# Substitutions in a Minibinder Against a YgiT-Type Zinc Finger

The target is a YgiT-type zinc finger domain protein from the Terrabacteria group of bacteria.

Target sequence: MVSKCYLCGGKTIKKLVTAENWWGDKLTLVEDVPAWVCEDCGEKYFDADVCQVLDAMRETPPVEKRTIRVPVYGFREAAGNI

Starting binder, an 80-residue miniprotein: QRLRLFKNREEVEAALLSLLLKFSSRVKNGTKSVLEFLEEVAGMSPEEAIEKLREFLEKNDVDEEKSEKIIRVFRRLIAQ

Backbone model:
């Protein structure tokens, strides 16, 4: 149980979140992950058993539920169009 | 007994795992290596444990700025 945020000292609440599961430059999203979330700064904390599941998914990705399209922009192209 | 190094083992586990997940794009051996690290240092003095933590973070390619944040949190969790 994580009752207090270790970065800002705020209160945490347990809820389900969508976790950003990074592996190098590859991102996957994992829905409905139980986490302790700081009400003040939004930092998320995961219990060890949850982290073990996320580890396994990064190393051996399961069959995806669905995919989403995420636009990727270049800063230099946008800055050149000013 | 060195139970006093970790007043709440589960909180230390969650804090360290969550901060490493945030600050390292990849931790070799993942959650298992962190849990093994915590078991290794459980019988050490606070200063020995912090020294071992610095070595662990360096081995996992956590940069110095982020390493100091993690060490600061760890020190708070084992203080008292």

The site on the target includes a loop bearing Tyr6 and Leu7, a strand from Glu43 to Phe46, and a helix presenting Ala48, Cys51, Gln52 and Asp55. The binder meets it with helices 1, 2 and 4. All structures here are computer models, and every outcome is a prediction drawn from them rather than a measurement. Each candidate carries substitutions in the binder and is compared with the parent sequence, the best design up to that point.

1. Ala14 to Ser leaves the modelled interaction about as strong as before. Alanine, in helix 1, only grazes the target, whereas serine hydrogen-bonds to the backbone of target Phe46. The new bond may merely repay the cost of taking a hydroxyl out of water. The parent sequence stays.

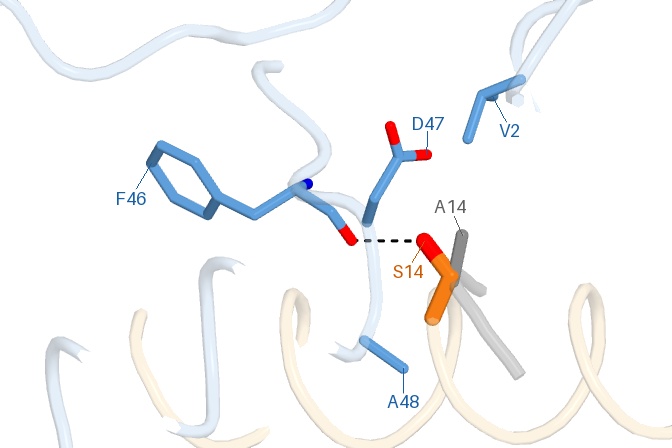
Ala14 to Ser, with the old side chain in gray, the new one in orange, and target Val2, Phe46, Asp47 and Ala48 in blue. Here and below, any dashes link polar atoms that lie close in one sampled model; the discussion ignores those that don't recur across predictions.

2. Glu11 to Tyr, Ala14 to Trp and Leu77 to Met together underperform in silico. In the parent sequence, Glu11 hydrogen-bonds to target Tyr6, and Leu77 in helix 4 rests against that same ring. The candidate has no reliable docked structure, so crowding of helix 1 by two aromatic rings is only a possibility.

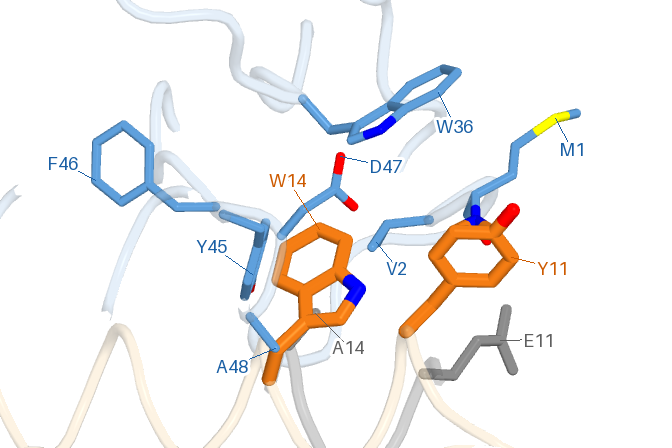
Ala14 to Trp and Glu11 to Tyr, near target Val2, Tyr45, Phe46 and Asp47.

3. Thr31 to Lys is disfavored by the calculation. Threonine, in helix 2, fits against target Cys51 and Gln52 and hydrogen-bonds to Asp55 and the Cys51 backbone. Lysine might seem a good partner for the target's aspartate, but the model finds no convincing placement for this binder. The position probably suits a compact side chain.

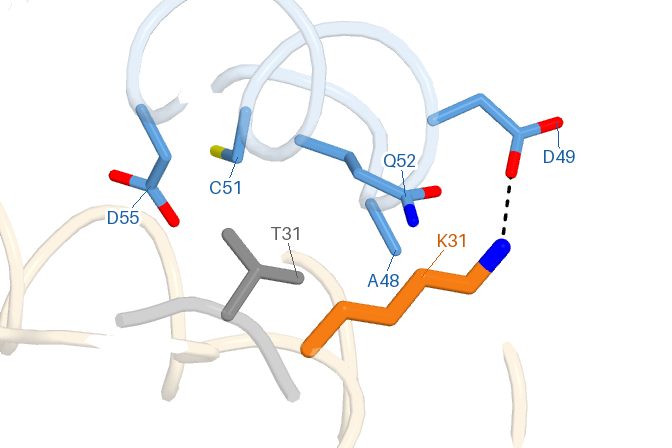
Thr31 to Lys, beside target Cys51, Gln52 and Asp55.

4. With Ala14 to Ser and Ser25 to Pro, the modelled interaction gets stronger. Ser14 again bonds to the target's Phe46 backbone, while proline, in the loop after helix 1, lies against target Trp22, which serine only brushed. Since Ser14 alone was neutral, proline is the likely contributor, perhaps by stiffening the loop and offering a nonpolar surface. This candidate becomes the parent sequence.

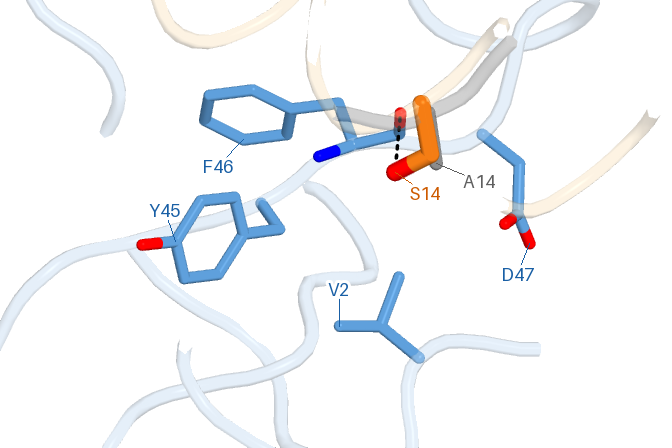
Ala14 to Ser, with target Val2, Tyr45, Phe46 and Asp47.

5. Ala15 to Leu weakens the modelled interaction. Leucine extends this helix 1 position's reach from target Tyr6 to Val2 and Tyr45, but binder Leu19 loses target Leu7. The added contacts do not explain the decline, though leucine may be too long to sit comfortably here.

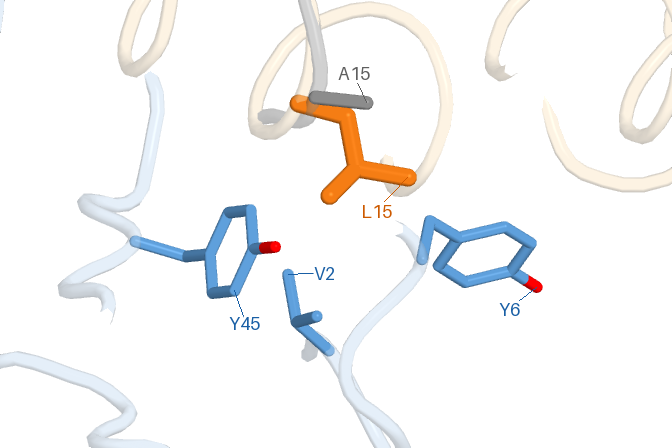
Ala15 to Leu, among target Val2, Tyr6 and Tyr45.

6. The calculation disfavors Glu11 to Asp, Ser14 to Gln and Thr31 to Phe in combination. Asp11 and Gln14 both hydrogen-bond to target Tyr6, and Gln14 also bonds to Asp47, giving up the Phe46 backbone. Phe31 covers the target helix but lacks threonine's side-chain hydrogen bonds. Its bulk could be the problem, although no substitution is isolated.

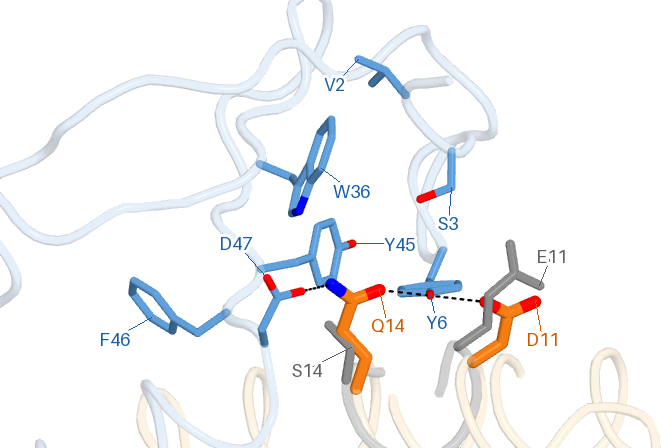
Ser14 to Gln and Glu11 to Asp, near target Tyr6, Tyr45, Phe46 and Asp47.

7. A candidate pairing Ala15 to Leu with Leu17 to Glu underperforms in silico. Its position on the target is uncertain. Leu15 was already unfavorable alone, and glutamate puts a charge where Leu17, in helix 1, covered target Ala48 and Cys51, a patch that probably prefers a nonpolar partner.

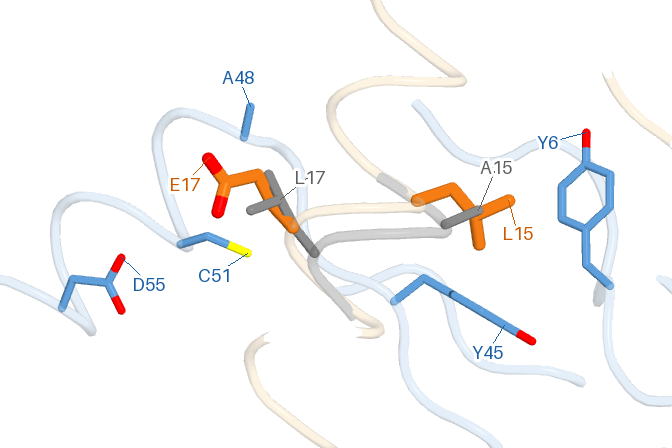
Leu17 to Glu and Ala15 to Leu, with target Tyr6, Tyr45, Ala48 and Cys51.

8. Ser18 to Lys, Pro25 to Arg and Val73 to Leu make the modelled interaction far weaker. No dependable complex emerges. In the parent sequence, Ser18 nestles against target Tyr45 and bonds to the Phe46 backbone, Pro25 meets Trp22, and Val73 in helix 4 meets Tyr6. Every replacement is larger, and any could disturb these fits.

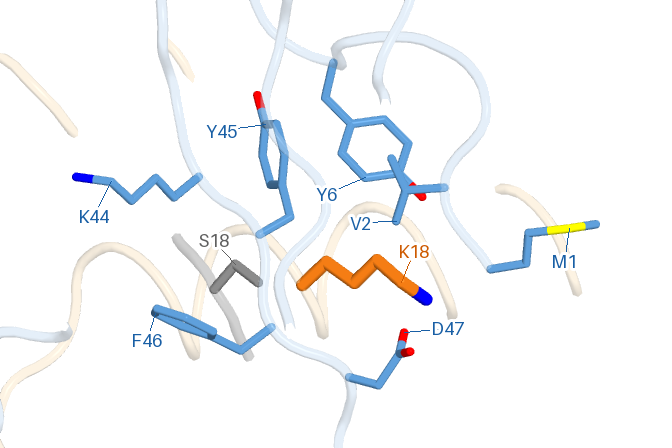
Ser18 to Lys, near target Lys44, Tyr45 and Phe46.

9. Leu17 to Ile, Lys32 to Tyr and Val73 to Ile are heavily disfavored by the calculation. Lys32, in helix 2, had only skimmed target Asp55. The other substitutions keep hydrophobic character but change shape against target Ala48 and Cys51, and against Tyr6. Without a trustworthy model of the complex, the cause remains open.

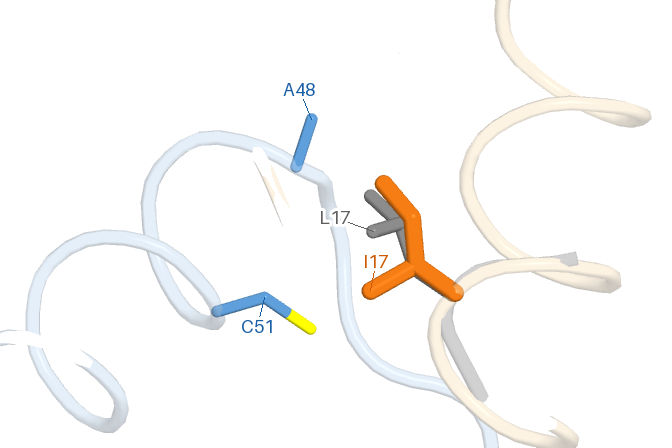
Leu17 to Ile, facing target Ala48 and Cys51.

10. Ala15 to Val, Lys32 to Leu and Leu77 to Val outperform the parent sequence by a wide margin in silico. Val15 reaches target Val2, Tyr6 and Tyr45, as leucine did, but with a shorter side chain. Val77 keeps contact with Tyr6, and Leu32 remains peripheral. Binder Glu11 gains hydrogen bonds to target Ser3, while Ser14 loses its Phe46 bond. A snugger fit around Tyr6 is plausible, but the credit cannot be divided. All three substitutions enter the parent sequence.

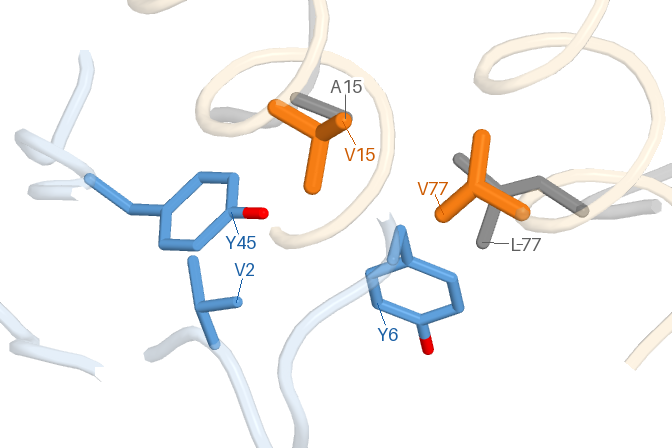
Ala15 to Val and Leu77 to Val, around target Val2, Tyr6 and Tyr45.

11. Val73 to Ala with Arg76 to Lys makes little difference to the modelled interaction. Both helix 4 positions still touch target Tyr6, but Ala73 no longer reaches Leu7, and Lys76 lacks arginine's bonds to the Tyr6 and Leu7 backbone. Restored helix 1 contacts, including binder Leu19 with target Leu7, may compensate. The parent sequence is retained.

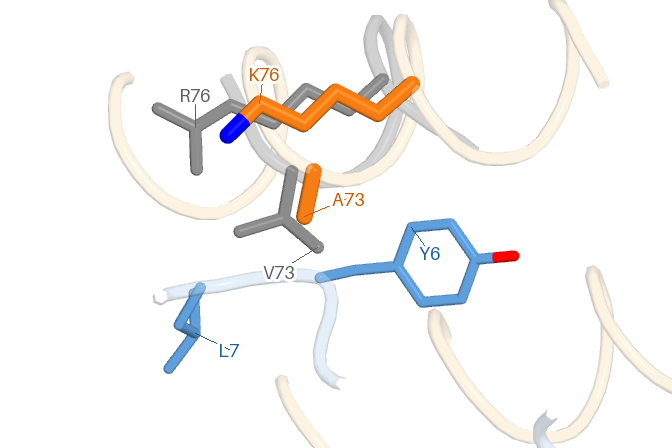
Arg76 to Lys and Val73 to Ala, beside target Tyr6 and Leu7.

12. The modelled interaction gets weaker with Glu13 to Asp and Leu17 to Lys. Position 13, in helix 1, stays at the fringe of target Ala48. Lys17 retains Cys51 but loses Ala48, and binder Thr31 loses its contact with Gln52 and its bond to the Cys51 backbone. A charge at position 17 is again a reasonable suspect.

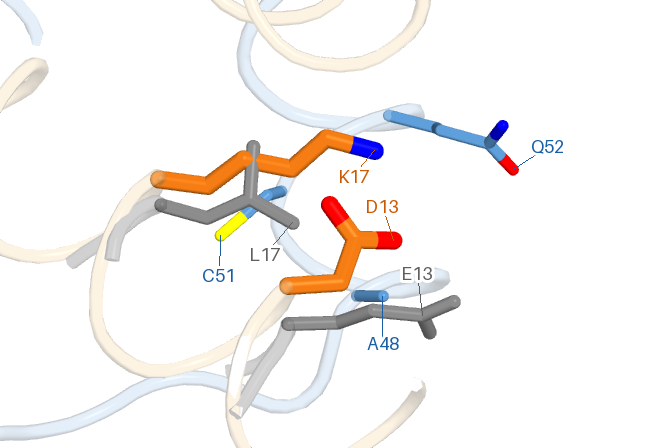
Leu17 to Lys and Glu13 to Asp, near target Ala48, Cys51 and Gln52.

13. Asn29 to Thr, Arg76 to His and Val77 to Ala underperform in silico. Loop position 29 makes little contact either way. His76 loses the bonds to the target's Tyr6 and Leu7 backbone and, unlike lysine, scarcely reaches Tyr6. Ala77 still touches the ring but offers less surface. A looser hold on this target loop may account for the result.

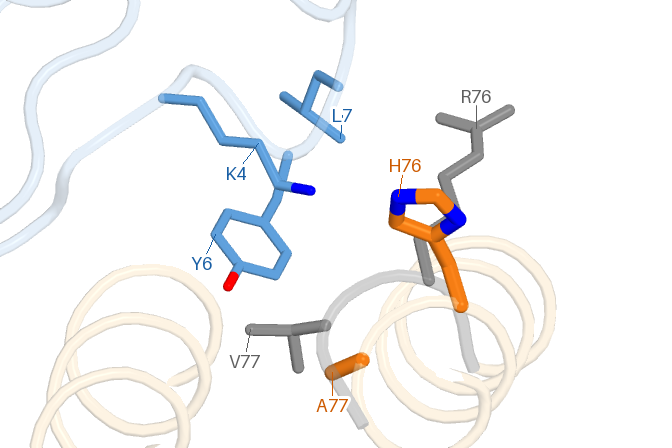
Arg76 to His and Val77 to Ala, with target Lys4, Tyr6 and Leu7.

14. Glu13 to Gln, Pro25 to Ile and Thr31 to Ser are neither favored nor disfavored by the calculation. Gln13 settles against target Ala48, Ile25 leaves Trp22, and Ser31 gives up threonine's hydrogen bonds and close fit. Gains elsewhere, including a bond from binder Ser14 to the Ala48 backbone, may offset these losses. Neither Pro25 nor Thr31 appears indispensable, but the parent sequence stays.

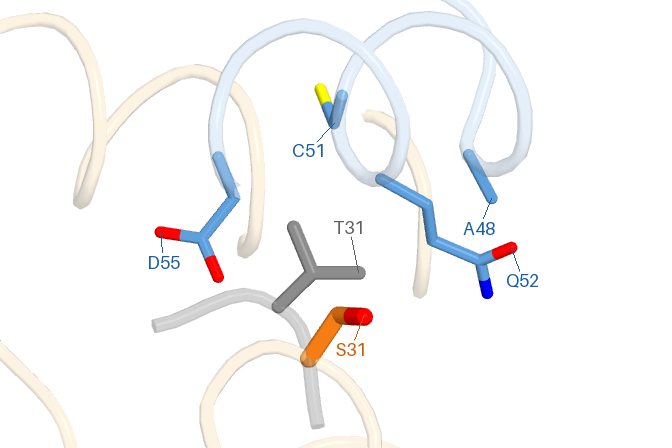
Thr31 to Ser, opposite target Cys51, Gln52 and Asp55.

15. Gly30 to Val makes the modelled interaction far stronger. Glycine, at the start of helix 2, hardly meets target Asp55, whereas the valine backbone hydrogen-bonds to it. Binder Leu21 also shifts from target Phe46 to Cys51, Leu54 and Asp55. Because valine's own contact is through its backbone, it may act by restricting a flexible junction and reseating the binder on the target helix. This candidate becomes the parent sequence.

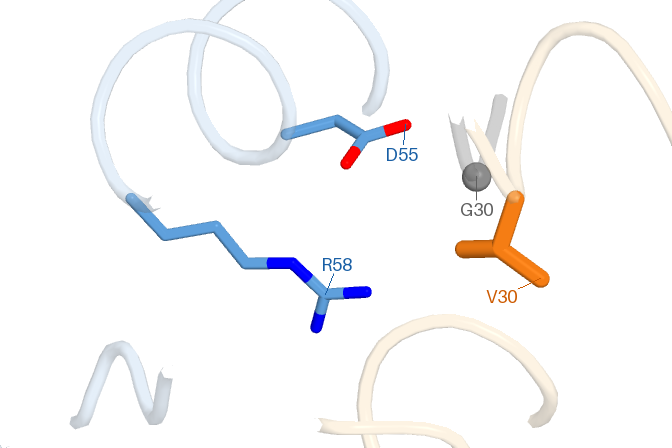
Gly30 to Val, near target Asp55 and Arg58.

16. Leu21 to Phe underperforms badly in silico. Phenylalanine, late in helix 1, touches target Cys51, Leu54, Asp55 and Arg58 just as leucine does. However, the backbones of binder residues 21, 24 and 27 all lose their hydrogen bonds to Arg58. The larger ring probably displaces the adjoining loop from that arginine.

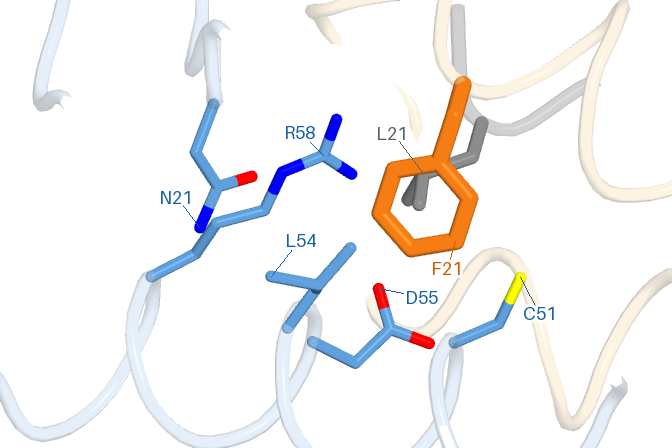
Leu21 to Phe, against target Cys51, Leu54, Asp55 and Arg58.

17. Val27 to His and Val77 to Lys are strongly disfavored by the calculation. His27, in the loop, keeps its backbone bond to target Arg58, but binder Leu21 and Ser24 lose theirs, while Pro25 gains one. Lys77 touches target Tyr6 and now Lys4, bringing like charges together. Loop rearrangement, repulsion or both could be responsible.

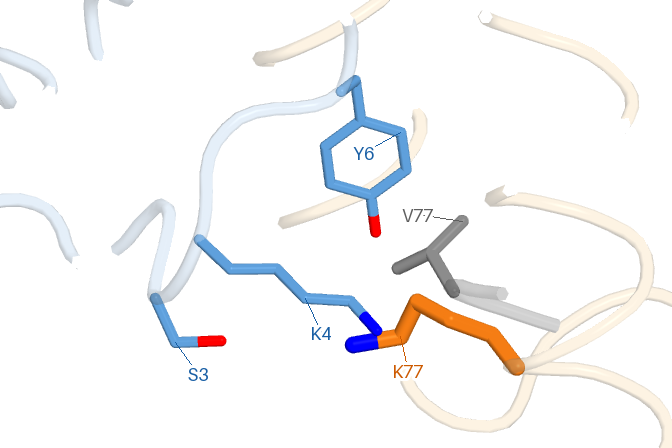
Val77 to Lys, with the previous binder overlaid on the new pose near target Ser3, Lys4 and Tyr6.

The best design is candidate 15, which far outperforms the starting binder in silico and has a confidently modelled interface. It carries Ala14 to Ser, Ala15 to Val, Ser25 to Pro, Gly30 to Val, Lys32 to Leu and Leu77 to Val.

Final sequence: QRLRLFKNREEVESVLLSLLLKFSPRVKNVTLSVLEFLEEVAGMSPEEAIEKLREFLEKNDVDEEKSEKIIRVFRRVIAQ

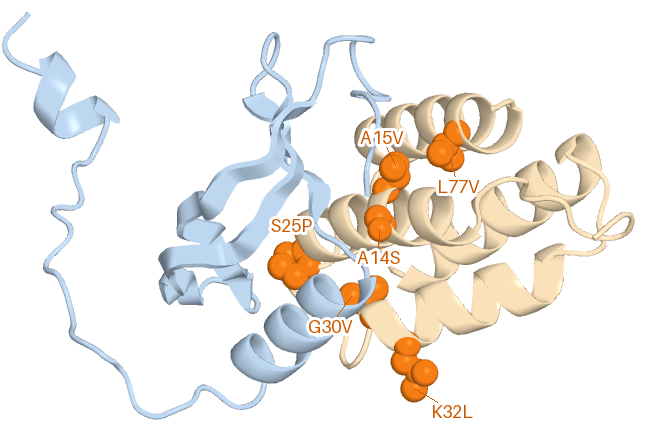
The final complex, with the target in pale blue, the binder in pale orange, and side chains that differ from the start as orange spheres.

Around target Tyr6, the predictions favor compact hydrophobic side chains, with valine at binder positions 15, 73 and 77. Glu11 and Arg76 add hydrogen bonds to this loop, although Ala73 with Lys76 is tolerated. Along the target strand, the favored design keeps a small Ser18 bonded to the Phe46 backbone and Lys22 paired with Glu43.

Against the target helix, the predictions favor leucine at binder positions 17 and 21, valine over glycine at 30, and a small hydroxyl-bearing residue at 31. The intervening binder loop presents its backbone to target Arg58, Pro25 to Trp22, and Lys28 to Glu59.

The clearest substitutions to avoid, each disfavored alone, are leucine at 15, phenylalanine at 21 and lysine at 31. Charges at 17, 18 or 77 and larger residues at 73 are also suspect, though they appear only in combinations. Overall, the calculations favor side chains sized to their sites over those that simply reach more of the target.